# Mutational analysis of a minibinder against a tautomerase cis-CaaD-like domain-containing protein from *Adineta steineri*

Target sequence: MPLYIIEHPTALLNMKQKEQICKEITRIHCDITSGLPSFVNVVFHTTDDNVEFVNNKLRHKSRIIGNIRADRSAEAREALINQINEAWLTIVGERCHFIALNEVKSENIAEDGIMLPASGKELEWLAKNMKTFEERAEKGEETSQDLLADLKAMQSKT

Starting binder sequence: SNLSSEESDALFDEGKRLVAAIKRDDSPRLRRRLRRVIRRMSEGMGYVMIAYARQEGVSLKGVLK

In silico complex, binder last:
């Protein structure tokens, strides 16, 4: 968590633009929330096969839905929306039609079978589950390997 | 090295107590004890302990080396 879902017409984004958007969303989210990149999910859906209406007319539009943990400040939510919108405009050359944030309580989220921590309990949660993460990483689970790499990188910051 | 979950939790709690003691009255002896505790932790647990100390305002520069 978070999970950002991007809907768009196929022709709007090439692979390079998708990579740039993913990197910017990951950077923006982690800068604002003090989160780790290993927890950021970005998913792209092409919409060409959809039947989509705006004002009762067939229209295909780009949309971003960000699912984020609850307990972010109003300032953080506004900054997420504004900075993602500006990054999108720079990369794509036109504005995203729609961006909205869904807040999800941590007790309603599990990632890879582990319930998420309450806000402010992230380090205690990491310590509690560290044996599980290390065992999974040794077995080759990429998400747990990435988490350990992120924690190692965070250690080297002065 | 092959610590049980209970042993790992107890070790992390010991580390937290040492960080609190260093906050009150920093000393080379307390820092050496914390270094020994961290060296018994798994690599990942050690990273979390360092992040915890930093959050509490205790620099662990040089503790892991």
């Amino acid at each position: 968590m978070p999970l950002y879902i991007i809907e768009h017409p196929t022709a709007l984004l090439n692979m390079k633009q998708k990579e740039q958007i993913c990197k910017e969303i990951t950077r923006i989210h982690c800068d604002i929330t003090s989160g780790l990149p290993s927890f950021v999910n970005v998913v792209f859906h092409t919409t060409d096969d959809n039947v989509e209406f705006v004002n009762n007319k067939l229209r295909h539009k780009s949309r971003i839905i960000g699912n984020i943990r609850a307990d972010r400040s109003a300032e953080a939510r506004e900054a997420l929306i504004n900075q993602i919108n500006e990054a999108w405009l720079t990369i794509v050359g036109e504005r995203c039609h729609f961006i909205a944030l869904n807040e999800v309580k941590s007790e309603n989220i599990a990632e890879d079978g582990i319930m998420l921590p309450a806000s402010g309990k992230e380090l205690e949660w990491l310590a509690k589950n560290m044996k599980t993460f290390e065992e999974r990483a040794e077995k080759g689970e990429e998400t747990s390997q990435d988490l350990l790499a992120d924690l190692k990188a965070m250690q080297s910051k002065t | 090295s092959n610590l049980s979950s209970e042993e790992s939790d107890a070790l992390f709690d010991e580390g937290k107590r040492l960080v609190a003691a260093i906050k009150r009255d920093d000393s080379p002896r307390l820092r050496r004890r914390l270094r020994r505790v961290i060296r018994r932790m798994s690599e990942g647990m050690g990273y979390v302990m360092i992040a915890y100390a930093r959050q509490e305002g205790v620099s662990l520069k040089g503790v892991l080396k």

All structures and outcomes described here were computed, and none was confirmed by experiment.

## 1. Position 12

The binder was mutated from F to W at position 12, in helix 1, where F12 had rested against target A127. For this variant, predicted binding improved over the starting design, and it became the reference, the design on which further mutations were made. W12 kept the contact with A127 and also reached target E124, probably because the larger indole ring covered more of the target helix.

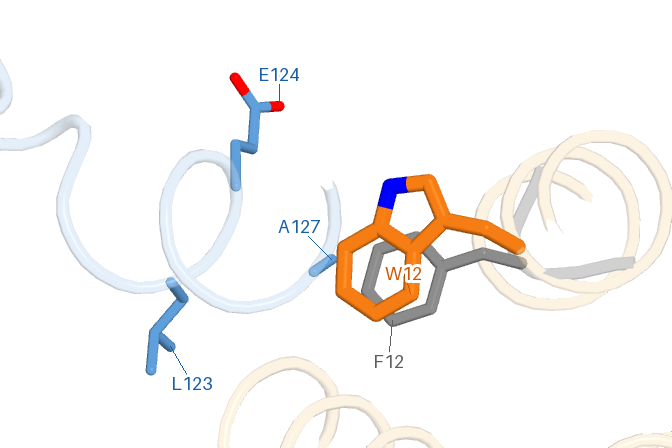
The F to W mutation at position 12 beside target L123, E124 and A127, with the old side chain gray, the new one orange and target residues blue. Only one of the repeated predictions is pictured each time, with dashes for its possible hydrogen bonds; only those that persist from model to model count as bonds in the text.

## 2. Position 55

Q to R at position 55 replaced a helix 3 residue that lay against target L123. Predicted affinity was about level with the reference, which was retained. R55 still touched L123 and added a hydrogen bond to the target's G120 backbone and a salt bridge with its E124. Binder K16 lost its own salt bridge to E124, so one ion pair may simply have replaced another.

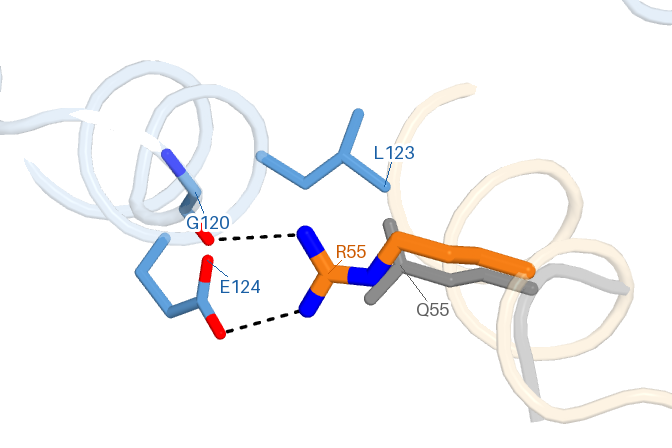
Q to R at position 55, with target G120, L123 and E124.

## 3. Positions 47, 50 and 54

This variant combined Y to H at position 47, I to K at position 50 and R to V at position 54, all in helix 3. Y47 had packed against target L151, K152 and Q155, and I50 against Q155, while R54 had only grazed M154, Q155 and K157. The resulting binder was predicted to grip less firmly than the reference. H47 and K50 kept their predecessors' partners, whereas V54 made no stable contact. Reduced hydrophobic surface at positions 47 and 50 may have contributed, but the mutations could not be separated.

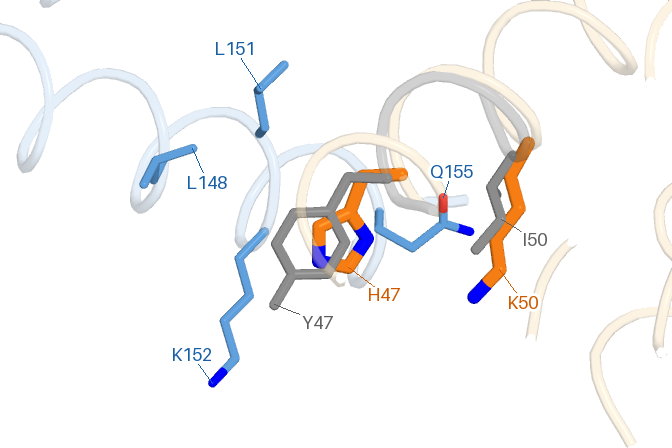
Y to H at position 47 and I to K at position 50, with target L148, L151, K152 and Q155.

## 4. Position 48

V to I at position 48 enlarged a helix 3 side chain seated against target L123, L126 and A127. The modelled interface was weaker than that of the reference. I48 retained L123 and L126, lost A127 and reached M130 and L151. Although the patch was hydrophobic, the extra carbon apparently fitted it less well.

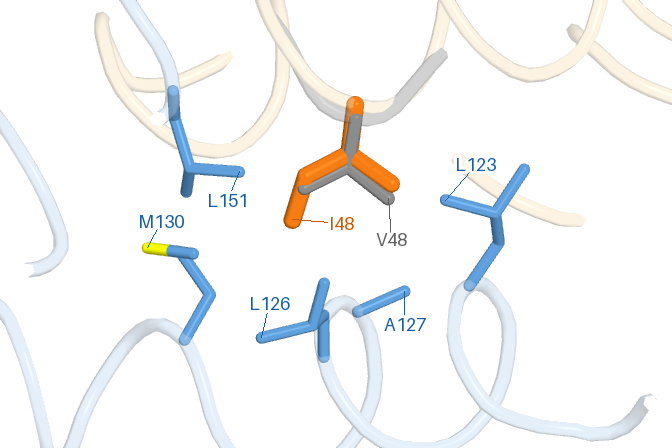
V to I at position 48, with target L123, L126, A127, M130 and L151.

## 5. Position 3

L to Q at position 3 altered a loop residue whose backbone was hydrogen-bonded to target K131. Predicted affinity was essentially unchanged, and the reference stood. Q3 made the same bond, as might be expected of a main-chain interaction.

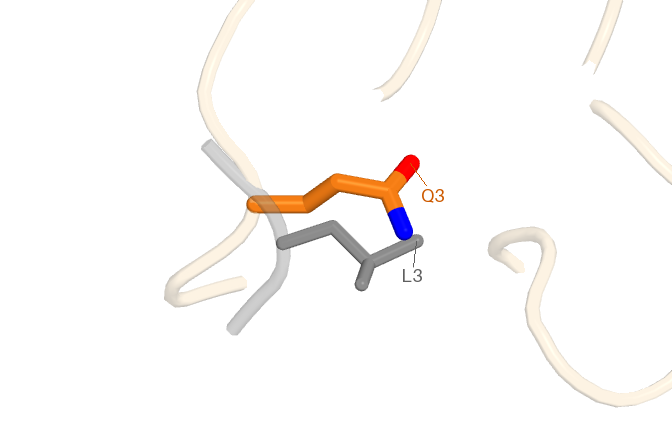
L to Q at position 3, with no target residue near enough to be drawn.

## 6. Positions 42, 44 and 64

S to V at position 42 was combined with G to A at position 44 and L to Y at position 64. Loop residue S42 and the backbone of G44, in helix 3, had both hydrogen-bonded to target E134; L64 had brushed Q155. This binder was expected to hold the target far less firmly than the reference.

V42 merely packed against E134, A44 met M130, and Y64 had no lasting partner. Binder M45 lost target A127, while binder A51 and R54 gained contacts with M154 and T158, respectively. Depriving the E134 carboxylate of its hydrogen bonds was a plausible cause, though no single mutation could be blamed.

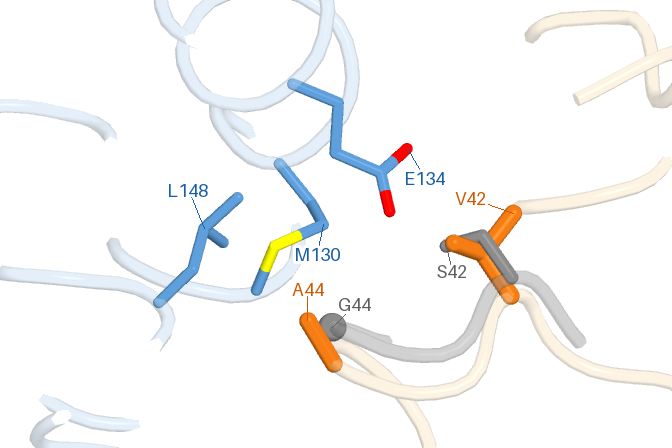
G to A at position 44 and S to V at position 42, with target M130, E134 and L148.

## 7. Positions 43, 45 and 47

Helix 3 received E to P at position 43, M to L at position 45 and Y to W at position 47. E43 had skimmed target E134, M45 had lain against A127 and M130, and Y47 against L151, K152 and Q155. Predicted binding was stronger, and this variant, which also carried W12, became the reference.

P43 and L45 kept the earlier contacts, and W47 extended its reach to target L148. Binder L64 and K65 also engaged Q155, by packing and a backbone hydrogen bond, respectively. The broader ring, a proline suited to the start of a helix, or removal of a negative charge near E134 could each have helped.

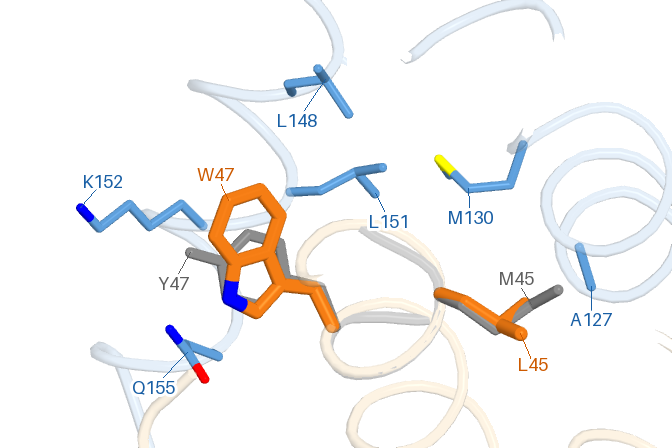
Y to W at position 47 and M to L at position 45, with target A127, M130, L148, L151, K152 and Q155.

## 8. Position 48

V to L at position 48 replaced a valine that now contacted target L123, L126 and L151. Predicted affinity fell relative to the reference. L48 touched L126 and A127, while binder A51 and Q55 both lost target L123, and binder L64 lost Q155. As with isoleucine, the added volume seemed to disturb the fit, perhaps by displacing helix 3.

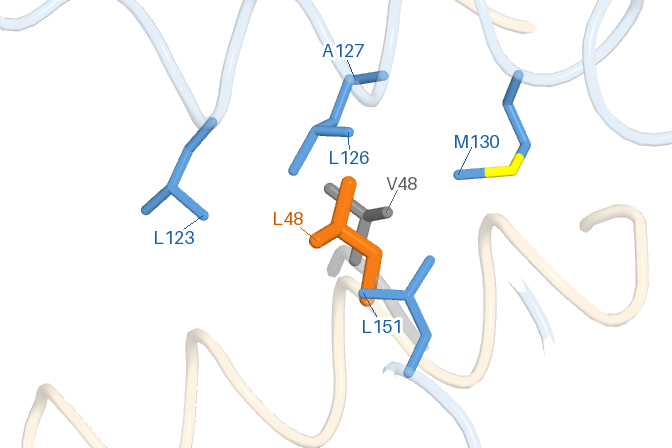
V to L at position 48, with target L123, L126, A127, M130 and L151.

## 9. Position 64

L to I at position 64 changed a loop residue resting on target Q155. The variant was predicted to grip about as firmly as the reference and was not adopted. I64 only brushed Q155, suggesting that this peripheral packing contributed little.

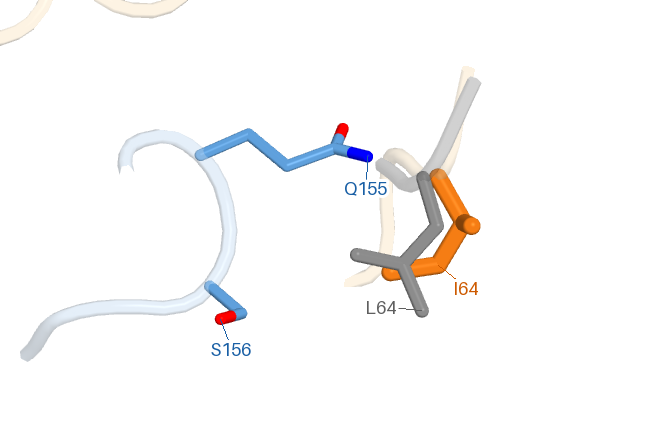
L to I at position 64, with target Q155 and S156.

## 10. Position 44

G to F at position 44 added an aromatic ring where the binder backbone had hydrogen-bonded to target E134. Modelled binding was far weaker than for the reference. F44 packed against target M130, E134 and L148, but the hydrogen bond disappeared, and binder W47, V48 and I50 lost L148, L151 and Q155, respectively. The ring probably acted as a wedge between helix 3 and the target.

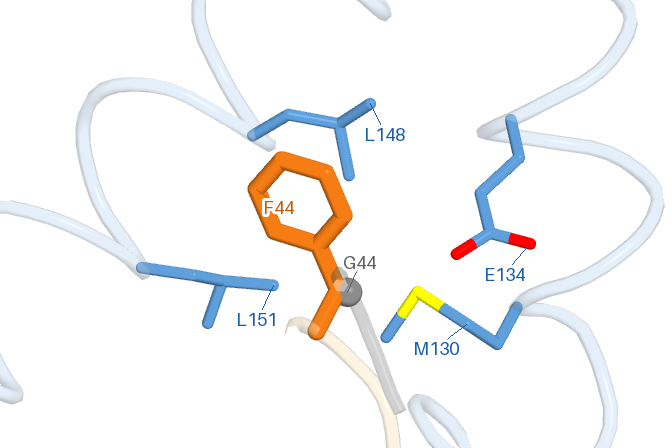
G to F at position 44, with target M130, E134, L148 and L151.

## 11. Positions 5, 54 and 55

This variant carried S to A at position 5, R to L at position 54 and Q to R at position 55. S5 had grazed target K131, R54 had grazed M154 and Q155, and Q55 had packed against L123. The combination lowered predicted affinity.

A5 remained marginal, L54 met target T158, and R55 kept L123 while pairing with E124. Binder W47 gained a hydrogen bond to Q155, but binder W12 lost its hydrogen bond and packing with E124, and K16 its salt bridge. Disruption around E124 was a possible cause, although the individual effects remained unresolved.

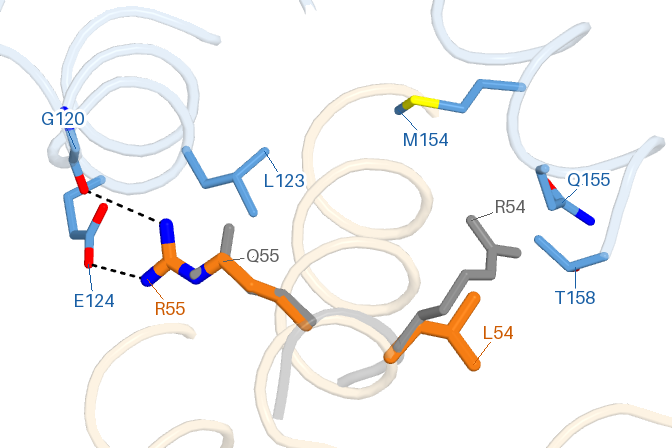
R to L at position 54 and Q to R at position 55, with target L123, E124, M154, Q155 and T158.

## 12. Positions 5, 50 and 51

S to E at position 5 accompanied I to K at position 50 and A to R at position 51. S5 had lightly touched target K131, while I50 and A51 had packed against Q155 and L123, respectively. The predicted grip was less firm than that of the reference.

E5 stayed peripheral, K50 only skimmed Q155, and R51 remained on L123. Binder K16 gained packing with target E124, but binder K65 lost its bond to Q155. Long, charged side chains may have suited these formerly nonpolar positions in helix 3 poorly, though neither was tested alone.

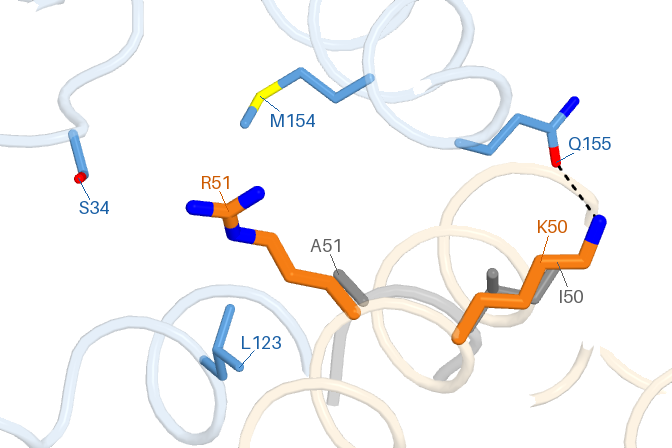
A to R at position 51 and I to K at position 50, with target S34, L123, M154 and Q155.

## 13. Positions 16, 44 and 55

K to E at position 16 was made with G to P at position 44 and Q to R at position 55. K16, in helix 1, had formed a salt bridge with target E124, the G44 backbone had bonded to E134, and Q55 had touched L123. Predicted binding was comparable to that of the reference, which was kept.

E16 placed a like charge near target E124, and binder W12 lost its contacts there, but R55 paired with E124 and bonded to the G120 backbone, and binder Y52 also met E124. P44 exchanged the hydrogen bond for packing against M130, E134 and L148, while binder W47 lost L148. Gains and losses may have cancelled; in this combination, at least, G44 was replaceable.

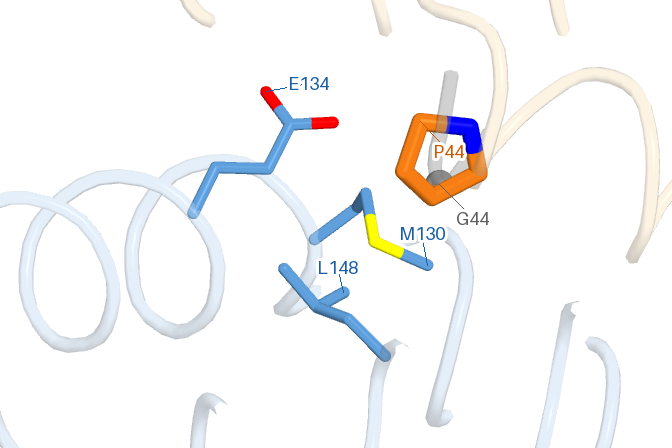
G to P at position 44, with target M130, E134 and L148.

## 14. Position 45

L to W at position 45 enlarged a side chain lying against target A127 and M130. Predicted affinity dropped sharply. The complex could not be modelled reliably, so no new contacts could be assigned. A site that had accommodated methionine and leucine probably lacked room for an indole.

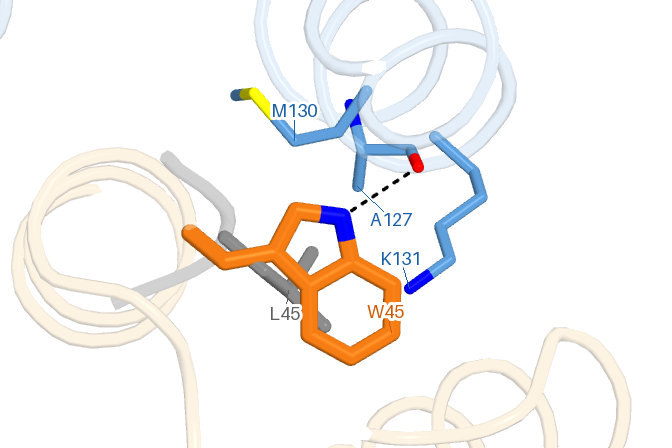
L to W at position 45, with target A127, M130 and K131.

## 15. Position 16

K to R at position 16 conserved the charge of the residue paired with target E124. The variant was predicted to hold the target less firmly than the reference. R16 found no stable partner, and the hydrogen bonds from binder W12 to E124 and binder K65 to Q155 were lost. Positive charge alone was apparently insufficient, and unlike the E16 variant, this one had no R55 to pair with E124 instead.

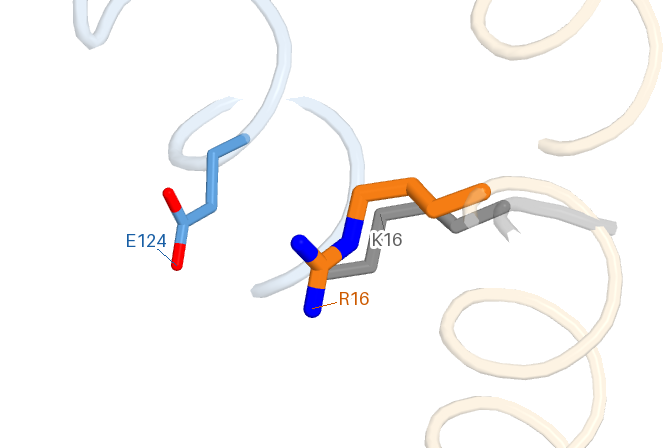
K to R at position 16, with target E124.

## 16. Position 47

W to Q at position 47 removed the ring that spanned target L148, L151, K152 and Q155. The modelled interface was weaker than that of the reference. Q47 gained a hydrogen bond to Q155 but no longer reached L148, and binder L64 and K65 both lost Q155. The polar bond seemingly could not make up for a broad aromatic surface.

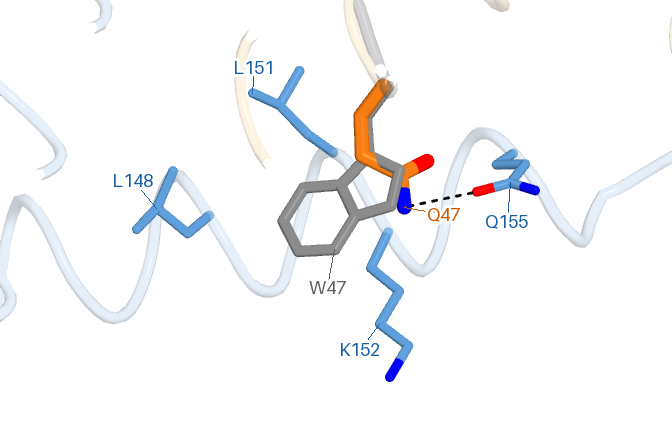
W to Q at position 47, with target L148, L151, K152 and Q155.

## 17. Positions 3, 48 and 65

L to M at position 3 was combined with V to A at position 48 and K to E at position 65. The backbones of L3 and K65 had bonded to target K131 and Q155, respectively, and V48 had packed against L123, L126 and L151. Predicted affinity fell far below that of the reference.

M3 preserved its bond, A48 only grazed target L123 and M130, and E65 made no stable contact. An underfilled hydrophobic site at position 48 was a likely contributor, although its effect was not isolated.

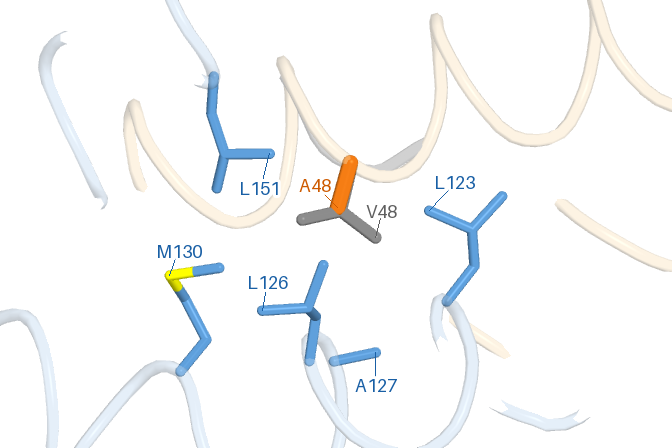
V to A at position 48, with target L123, L126, A127, M130 and L151.

## 18. The best design and the preferences of the target

Variant 7 was the best design, with a confidently modelled interface and far stronger predicted binding than the starting binder. It carried F to W at position 12, E to P at position 43, M to L at position 45 and Y to W at position 47.

Final binder sequence: SNLSSEESDALWDEGKRLVAAIKRDDSPRLRRRLRRVIRRMSPGLGWVMIAYARQEGVSLKGVLK

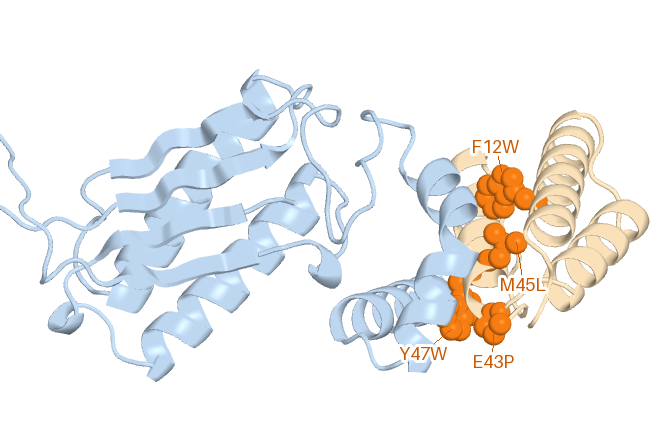
The whole final complex, with the target pale blue, the binder pale orange and the side chains that differ from the start as orange spheres.

The predictions favored close hydrophobic packing of binder helix 3 against the target's helices. Position 48 did best with valine against target L123, L126 and L151, and position 45 accepted leucine or methionine against A127 and M130. Tryptophan suited position 47, across target L148, L151, K152 and Q155, and position 12, over E124 and A127. Nonpolar I50 and A51 also appeared preferable, on evidence from combined mutations only.

Around this core, the predictions favored a positive partner positioned to reach target E124, such as binder K16, and hydrogen bonds to target E134 from binder S42 and the G44 backbone, although P44 was tolerated in one combination. Binder positions 3, 55 and 64 each accepted a single substitution without gain. The choices to avoid were bulky aromatics at positions 44 and 45, larger and probably smaller side chains at position 48, glutamine at position 47 and arginine at position 16.